# Editing an antibody Fv against a Bacteroidota HMA domain

## The starting design

The target was an HMA domain-containing protein from Bacteroidota, possibly just one domain of it.

Target sequence: MKQMIINIPDMQSAHCQARVNNAVKEIDGVQIQNVEAGKIAISIASDNTKNEVVKAIEKAGYSVSSESSNNDSDCATGCCNN

Starting Fv: VH: QVQLQQSGAELVRPGTSVKISCKASGYFYRHIEIGWVKQRPGHGLEWIGDIRFGDGETNYNEKFKGKATLTADTSSSTAYMQLSSLTSEDSAVYFCATEYSNSAYWGQGTTLTVSS VL: DIQMTQSSSSFSVSLGDRTTITCKASEDIYGFLAWFQQKPGNAPRLLISGASRLQTGVPSRFSGSGSGKDYTLSITSLQTEDVATYYCQQSYDPVSTFGGGTKLEIK

Predicted structure:
């Protein structure tokens, strides 16, 4: 099992944390270690499981933070500038 | 420093509607979530519902469906709660609240008095 | 909706004593439980989130515990400023609910 932290800036309230928790906990090969404002700590079986976790978070309506992008879900035209 | 500023006290007649505002300042996040709470004098707290800025997603306590309507204007960082068909049972203090960075922030409360 | 029950509506407790306030959920809430303190004329103050996460600026004599349906707020060495009403709130369900509140008094 590989441990990691996923940053989710939009997941601030306890309600948001519960929604993300519920989306992630149903994925095979995932164990949730901690949920708090802006981040979730998980243990995963494989890198393919990580992709499933990210997909589930985004399907629940939350953006996952990455090194290459800071603004994503509202950019309908591809003209995302700061 | 996050702050929630609510509109002022309201004195209204039964059967009318009222709209209470909650302006967030000190931070702005496209997907912030504003919750609304009712407290009658001498009573506990009742969660009315919440609304998420950006997509406008709402959740309502079933007791308040048809009574409360939550809206938000993301560009002005303001959430609104409209209460309809007012009765004396709607007389209460109404709070808005949000959570950010493991902290909670509450508005000052808006007192609504429904009186004939 | 998930109902939250606080079994005692009030306690009288001696200064310096330990007390506990309990909260029971009608369904599992998986630790998505908060404790609030409210004094007359004020908005509620968050003390504990996630069942046990103490908020910044809250004295360490406050602690929270519990899992599943059963949760407890503990106050050790009770002080005069702790006279208030205490509410639990679950946020596991899309619609949050509060317990009925427990008023703490000094005898």
């Amino acid at each position: 099992m590989k441990q990691m932290i996923i940053n989710i800036p939009d997941m601030q309230s306890a309600h948001c944390q519960a929604r993300v928790n519920n989306a992630v906990k149903e994925i095979d090969g995932v164990q949730i270690q901690n949920v708090e404002a802006g981040k979730i700590a998980i243990s995963i079986a494989s890198d393919n499981t990580k992709n499933e976790v990210v997909k589930a978070i985004e399907k629940a309506g939350y953006s996952v933070s990455s090194e290459s992008s800071n603004n994503d879900s509202d950019c309908a035209t591809g003209c995302c500038n700061n | 420093q996050v702050q929630l500023q609510q509109s002022g006290a309201e004195l209204v007649r039964p059967g009318t509607s009222v709209k209470i505002s909650c302006k967030a300042s000190g931070y702005f996040y496209r997907h912030i979530e504003i919750g609304w709470v009712k407290q009658r004098p001498g009573h506990g707290l009742e969660w009315i519902g919440d609304i998420r800025f950006g997509d406008g997603e709402t959740n309502y306590n079933e007791k308040f469906k048809g009574k409360a309507t939550l809206t938000a204007d993301t560009s002005s960082s303001t959430a609104y709660m409209q209460l309809s068909s007012l009765t004396s049972e709607d007389s209460a203090v109404y709070f808005c609240a949000t959570e950010y960075s493991n902290s909670a922030y509450w508005g000052q409360g808006t007192t609504l008095t429904v009186s004939s | 909706d998930i109902q939250m029950t606080q079994s005692s509506s009030s306690f009288s407790v001696s200064l310096g004593d330990r007390t506990t306030i309990t909260c029971k959920a009608s369904e599992d809430i998986y630790g998505f439980l908060a404790w609030f303190q409210q004094k007359p004329g004020n908005a509620p103050r968050l003390l504990i989130s996630g069942a046990s996460r103490l908020q910044t600026g809250v004295p360490s004599r406050f602690s929270g515990s519990g899992s599943g349906k059963d949760y407890t707020l503990s106050i050790t060495s009770l002080q005069t400023e702790d006279v208030a009403t205490y509410y639990c709130q679950q946020s596991y369900d899309p619609v949050s609910t509060f317990g009925g509140g427990t008023k703490l008094e000094i005898k």

Residues are numbered sequentially along each chain, and those without a heavy-chain or light-chain label belong to the target. All structures and effects were computed, not measured.

The Fv sat across the target's A14–K25 helix, the loop before it and the N34–A37 stretch. Heavy-chain CDR-H1 and CDR-H3 met the loop from P9 to S13, while CDR-H2 faced R19. Light-chain CDR-L1 and CDR-L3 lay along the helix, and CDR-L2 reached V35. Each trial modified the best design so far, the incumbent.

## Trial 1: light-chain F32M

The predicted verdict on F32M was greatly reduced binding. The CDR-L1 phenylalanine had rested against Q17, A18 and N21, and with methionine no reliable pose emerged. A flat, rigid ring probably covers this helix face better than a flexible chain.

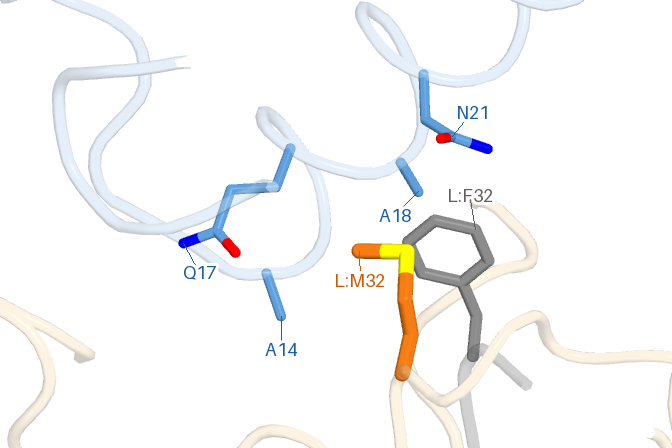
Light-chain F32M beside A14, Q17, A18 and N21, with the old side chain gray, the new one orange and target residues blue. The close-ups each come from a single predicted structure, whose polar contacts are dashed; the discussion ignores those that don't recur across predictions.

## Trial 2: heavy-chain Y100N

Y100N weakened predicted binding. Tyrosine in CDR-H3 had packed against Q12, which asparagine only grazed. Heavy-chain Y29 picked up contact with Q12, apparently without making up the difference, and tyrosine stayed.

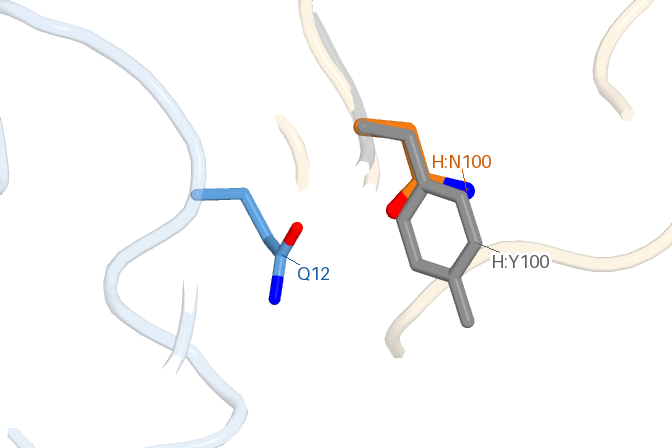
Heavy-chain Y100N near Q12, with the old binder overlaid on the new pose.

## Trial 3: light-chain Y30W

There was reason to expect that Y30W made binding stronger. The CDR-L1 tyrosine had scarcely reached K25, whereas tryptophan packed against it. The larger ring plausibly offered more surface to the lysine's hydrocarbon stem. This variant became the incumbent.

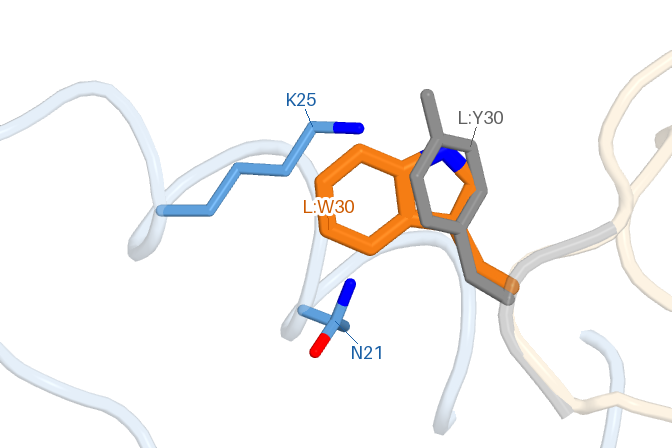
Light-chain Y30W with N21 and K25.

## Trial 4: light-chain S96P

The computed verdict on S96P was reduced binding. Serine had no stable target contact, and proline packed against H15, but the pose moved. Light-chain R53 gained a salt bridge to E36, while hydrogen bonds from heavy-chain H31 to D10 and heavy-chain N102 to E36 disappeared. Proline may have constrained CDR-L3 at the expense of the wider fit, and it was dropped.

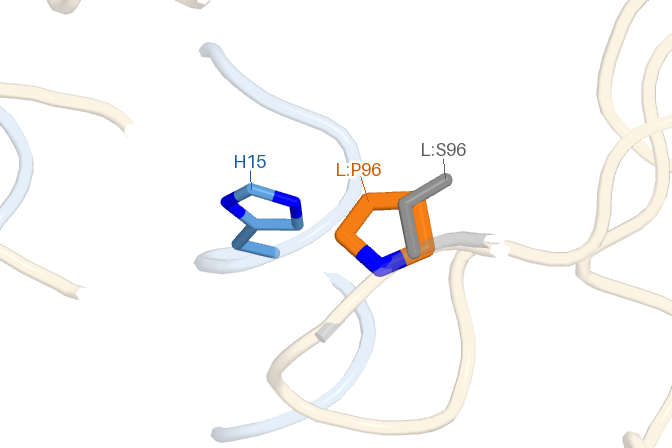
Light-chain S96P near H15, with the old binder overlaid on the new pose.

## Trial 5: heavy-chain Y100S

Y100S left predicted binding essentially unchanged. Like asparagine, serine gave up most of the packing against Q12, so that loss alone could not explain the earlier penalty. The pose shifted here and may have compensated. The incumbent kept its tyrosine.

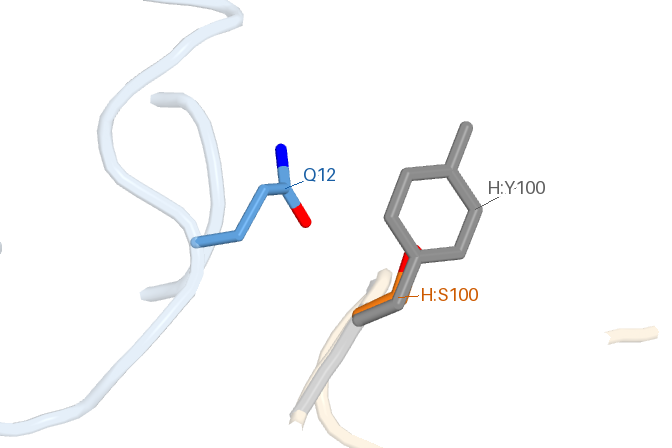
Heavy-chain Y100S near Q12, with the old binder overlaid on the new pose.

## Trial 6: heavy-chain E99S

There was reason to expect that E99S made binding weaker. The CDR-H3 glutamate had packed against S13 and hydrogen-bonded to the A14 backbone. Serine merely brushed Q12, S13 and A14, and heavy-chain H31 lost its bond to D10. A14 lies at the start of the helix, where exposed backbone NH groups probably favor a carboxylate. Glutamate was retained.

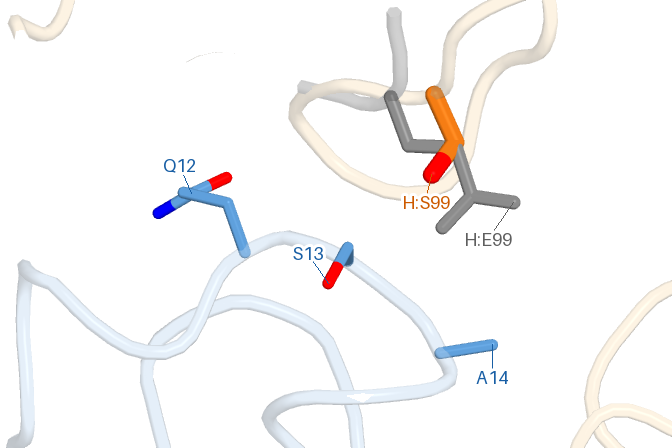
Heavy-chain E99S with Q12, S13 and A14.

## Trial 7: heavy-chain R52A and light-chain Y92V

The modelled verdict on R52A with Y92V was sharply reduced binding. The arginine had sat near the like-charged R19, while the tyrosine had packed on N22 and hydrogen-bonded to N22 and K25. Valine cannot make such side-chain bonds, but the variant had no dependable pose, and the loss could not be assigned to either edit. Both were discarded.

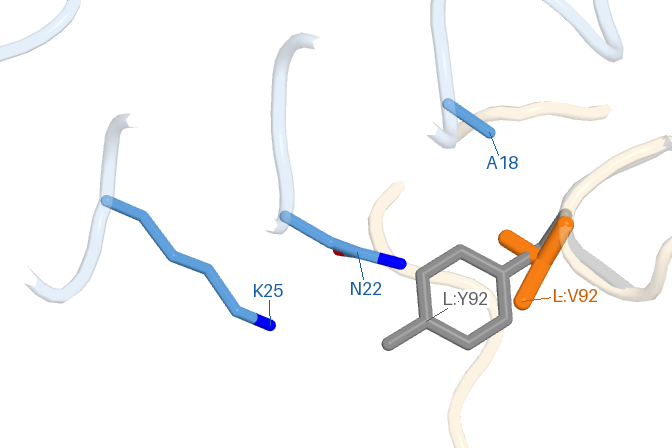
Light-chain Y92V with A18, N22 and K25, the variant overlaid on the earlier design's pose.

## Trial 8: heavy-chain S101D

S101D strengthened predicted binding and entered the incumbent. Both residues hydrogen-bonded to Q12 through their own backbone, so the contacts did not explain the gain. Aspartate may have steadied CDR-H3 or improved its electrostatic fit.

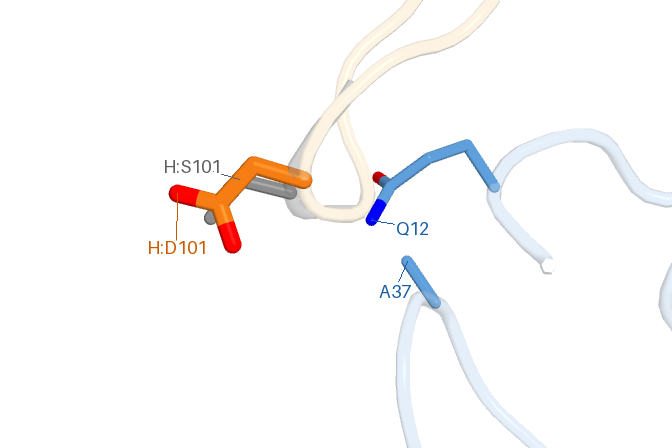
Heavy-chain S101D with Q12 and A37.

## Trial 9: light-chain R53G and Y92W

There was reason to expect that R53G with Y92W made binding weaker. Glycine gave up the arginine's hydrogen bond to the V35 backbone and its packing against E36. Tryptophan spread over A18, N21, N22 and K25 but lacked the tyrosine's hydrogen bonds. As the pose shifted, heavy-chain E57 lost its salt bridge to R19, and heavy-chain N102 lost its bond to E36 and packing on A37. Broader packing apparently did not offset these losses, and the pair was set aside.

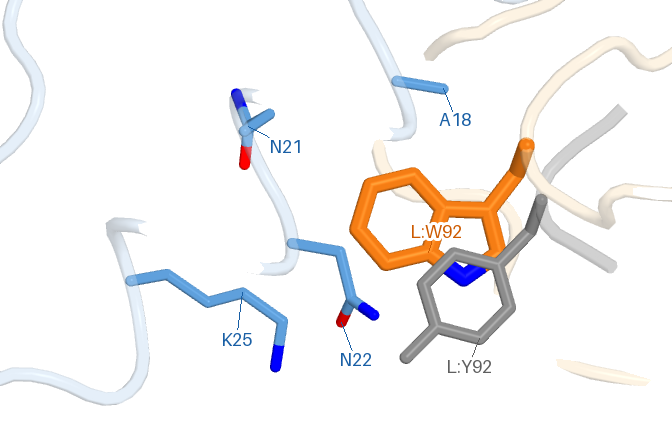
Light-chain Y92W with A18, N21, N22 and K25.

## Trial 10: heavy-chain N102S

The predicted verdict on N102S was greatly reduced binding. The CDR-H3 asparagine had hydrogen-bonded to E36 and the A37 backbone while packing against A37. Serine kept only a glancing contact with A37, presumably lacking the amide's reach and its ability to serve two partners. Asparagine stayed.

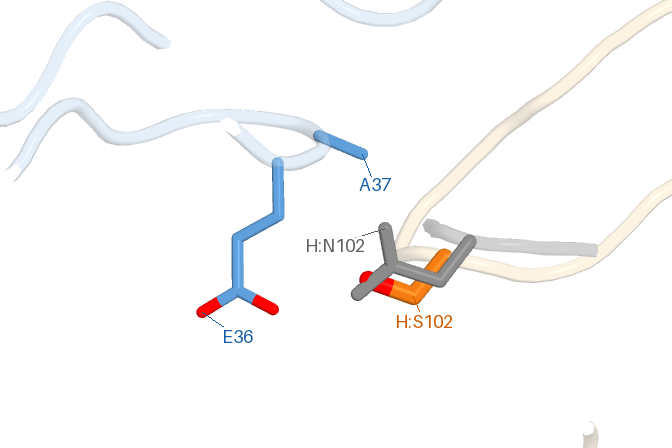
Heavy-chain N102S with E36 and A37.

## Trial 11: light-chain W30Y

W30Y weakened predicted binding. Restoring tyrosine reduced the packing against K25 to a faint touch. This mirrored trial 3, now with heavy-chain D101 present, and supported keeping the larger ring.

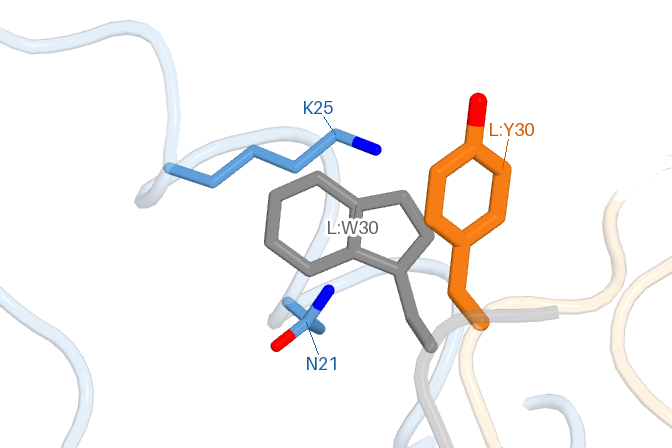
Light-chain W30Y with N21 and K25.

## Trial 12: heavy-chain E99D and light-chain Y92Q

There was reason to expect that E99D with Y92Q made binding stronger. The shorter acid preserved the packing on S13 and the bond to the A14 backbone. Glutamine kept a hydrogen bond to N22 but lost the tyrosine's packing there and its bond to K25. These contacts did not explain the improvement, and neither edit could be credited alone. Both joined the incumbent.

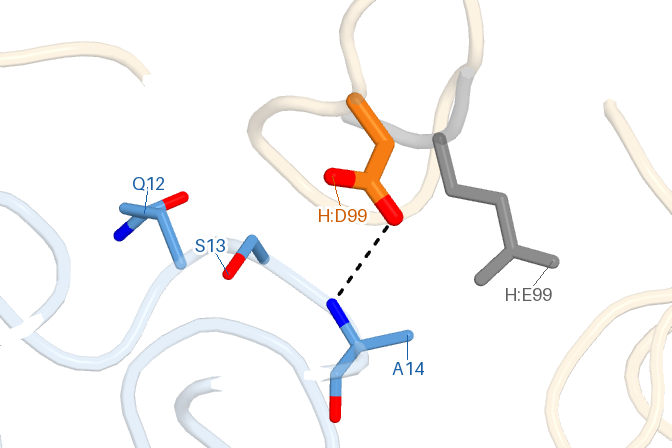
Heavy-chain E99D with Q12, S13 and A14.

## Trial 13: heavy-chain R52L

The computed verdict on R52L was reduced binding. Leucine removed the like-charge pairing with R19 but found no lasting target contact. Heavy-chain E33 and D50 gained hydrogen bonds to H15, while heavy-chain Y29 lost its packing on Q12. The arginine, which was kept, may have helped organize neighboring side chains despite the apparent repulsion.

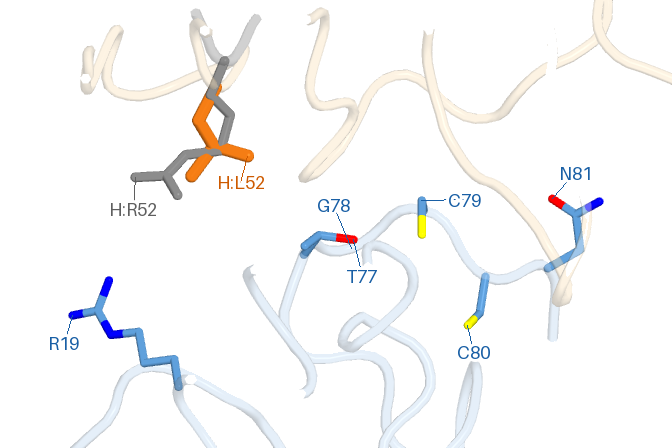
Heavy-chain R52L with R19 and the target's T77–N81 segment.

## Trial 14: light-chain R53K

R53K weakened predicted binding. Lysine preserved both the positive charge and the hydrogen bond to the V35 backbone, yet heavy-chain N102 lost its bond to E36. That bond had also vanished in the variant carrying glycine here, suggesting that arginine helped position this edge of the interface. Arginine remained.

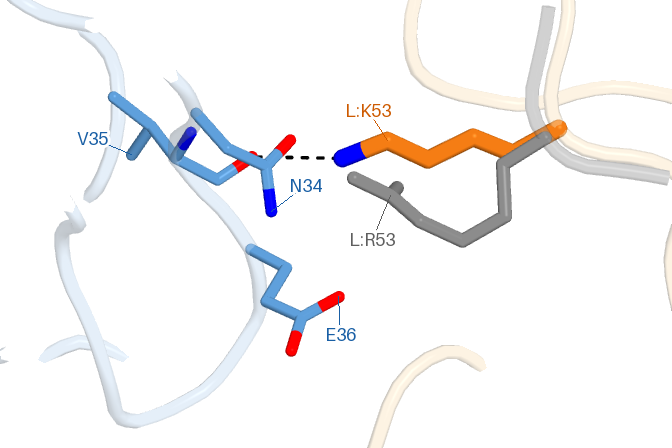
Light-chain R53K with N34, V35 and E36.

## Trial 15: heavy-chain D99K

There was reason to expect that D99K made binding much weaker. Aspartate had engaged S13 and the A14 backbone, and with lysine no trustworthy pose was found. A positive group that cannot accept hydrogen bonds probably suits the start of a helix poorly. The incumbent stood.

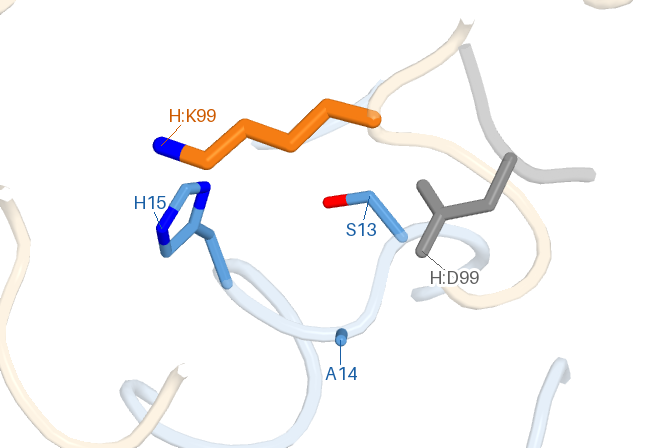
Heavy-chain D99K with S13, A14 and H15, the variant overlaid on the earlier design's pose.

## Trial 16: light-chain P94D

The modelled verdict on P94D was improved binding. By this stage the CDR-L3 proline hardly contacted H15. Aspartate hydrogen-bonded to H15 and formed a salt bridge with R19, and heavy-chain E33 also gained a bond to H15. The carboxylate appeared to complement both target side chains, and the edit was carried forward.

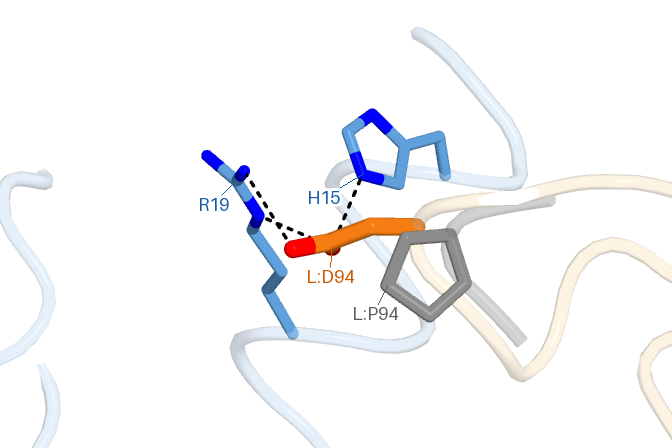
Light-chain P94D with H15 and R19.

## Trial 17: heavy-chain R52F and D99Y

R52F with D99Y greatly weakened predicted binding. Phenylalanine traded the arginine's proximity to R19 for packing against C16, and tyrosine packed on Q12 and S13 without the aspartate's bond to A14. The pose moved, bringing heavy-chain E33 against S13 and heavy-chain W47 and D50 into contact with H15. Hydrogen bonds were lost from heavy-chain Y29 to the D10 backbone, heavy-chain N102 to E36, and light-chain D94 to H15. The rings probably disrupted the polar network, though their separate effects were unresolved. Neither was kept.

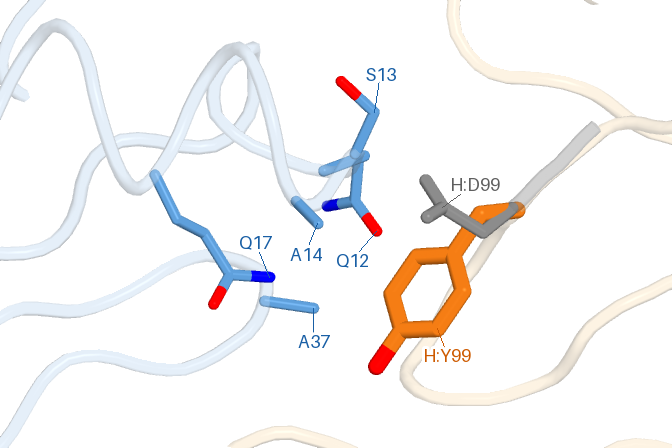
Heavy-chain D99Y with Q12, S13, A14, Q17 and A37, the old binder overlaid on the new pose.

## The final design

The best design came from trial 16 and carried heavy-chain E99D and S101D with light-chain Y30W, Y92Q and P94D. It was predicted to bind far better than the start, with a confidently modelled interface.

Final Fv: VH: QVQLQQSGAELVRPGTSVKISCKASGYFYRHIEIGWVKQRPGHGLEWIGDIRFGDGETNYNEKFKGKATLTADTSSSTAYMQLSSLTSEDSAVYFCATDYDNSAYWGQGTTLTVSS VL: DIQMTQSSSSFSVSLGDRTTITCKASEDIWGFLAWFQQKPGNAPRLLISGASRLQTGVPSRFSGSGSGKDYTLSITSLQTEDVATYYCQQSQDDVSTFGGGTKLEIK

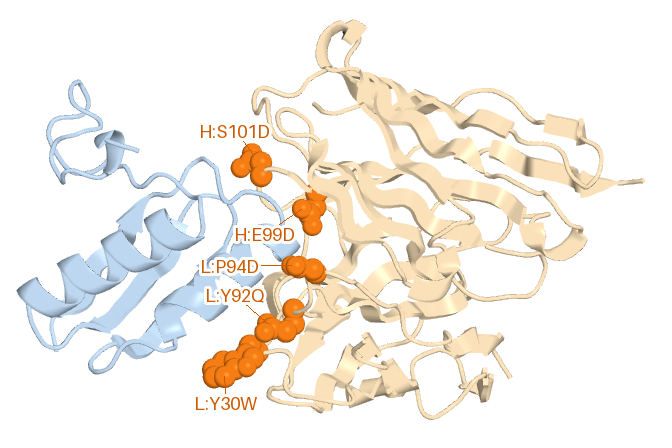
The final complex, with the target pale blue, the binder pale orange and side chains that differ from the start as orange spheres.

## What this target wants from a binder

The predictions favored acids around the start of the helix: a carboxylate at heavy-chain 99 for the A14 backbone, and aspartate at light-chain 94 for H15 and R19, alongside heavy-chain E33 and E57. Farther along the helix they favored aromatic cover, with light-chain F32 over Q17, A18 and N21 and light-chain W30 against K25. At the V35–A37 edge they preferred the amide of heavy-chain N102 and the guanidinium of light-chain R53.

Heavy-chain D101 and R52 were also favored, for less evident reasons. Heavy-chain 100 tolerated serine but not asparagine, and light-chain Q92, bonded to N22, was supported only together with heavy-chain D99.

The predictions argued against a positive charge at heavy-chain 99, shortening heavy-chain N102, removing the ring of light-chain F32 and placing proline at light-chain 96. Added packing was generally disfavored when it came with a shifted pose and lost hydrogen bonds.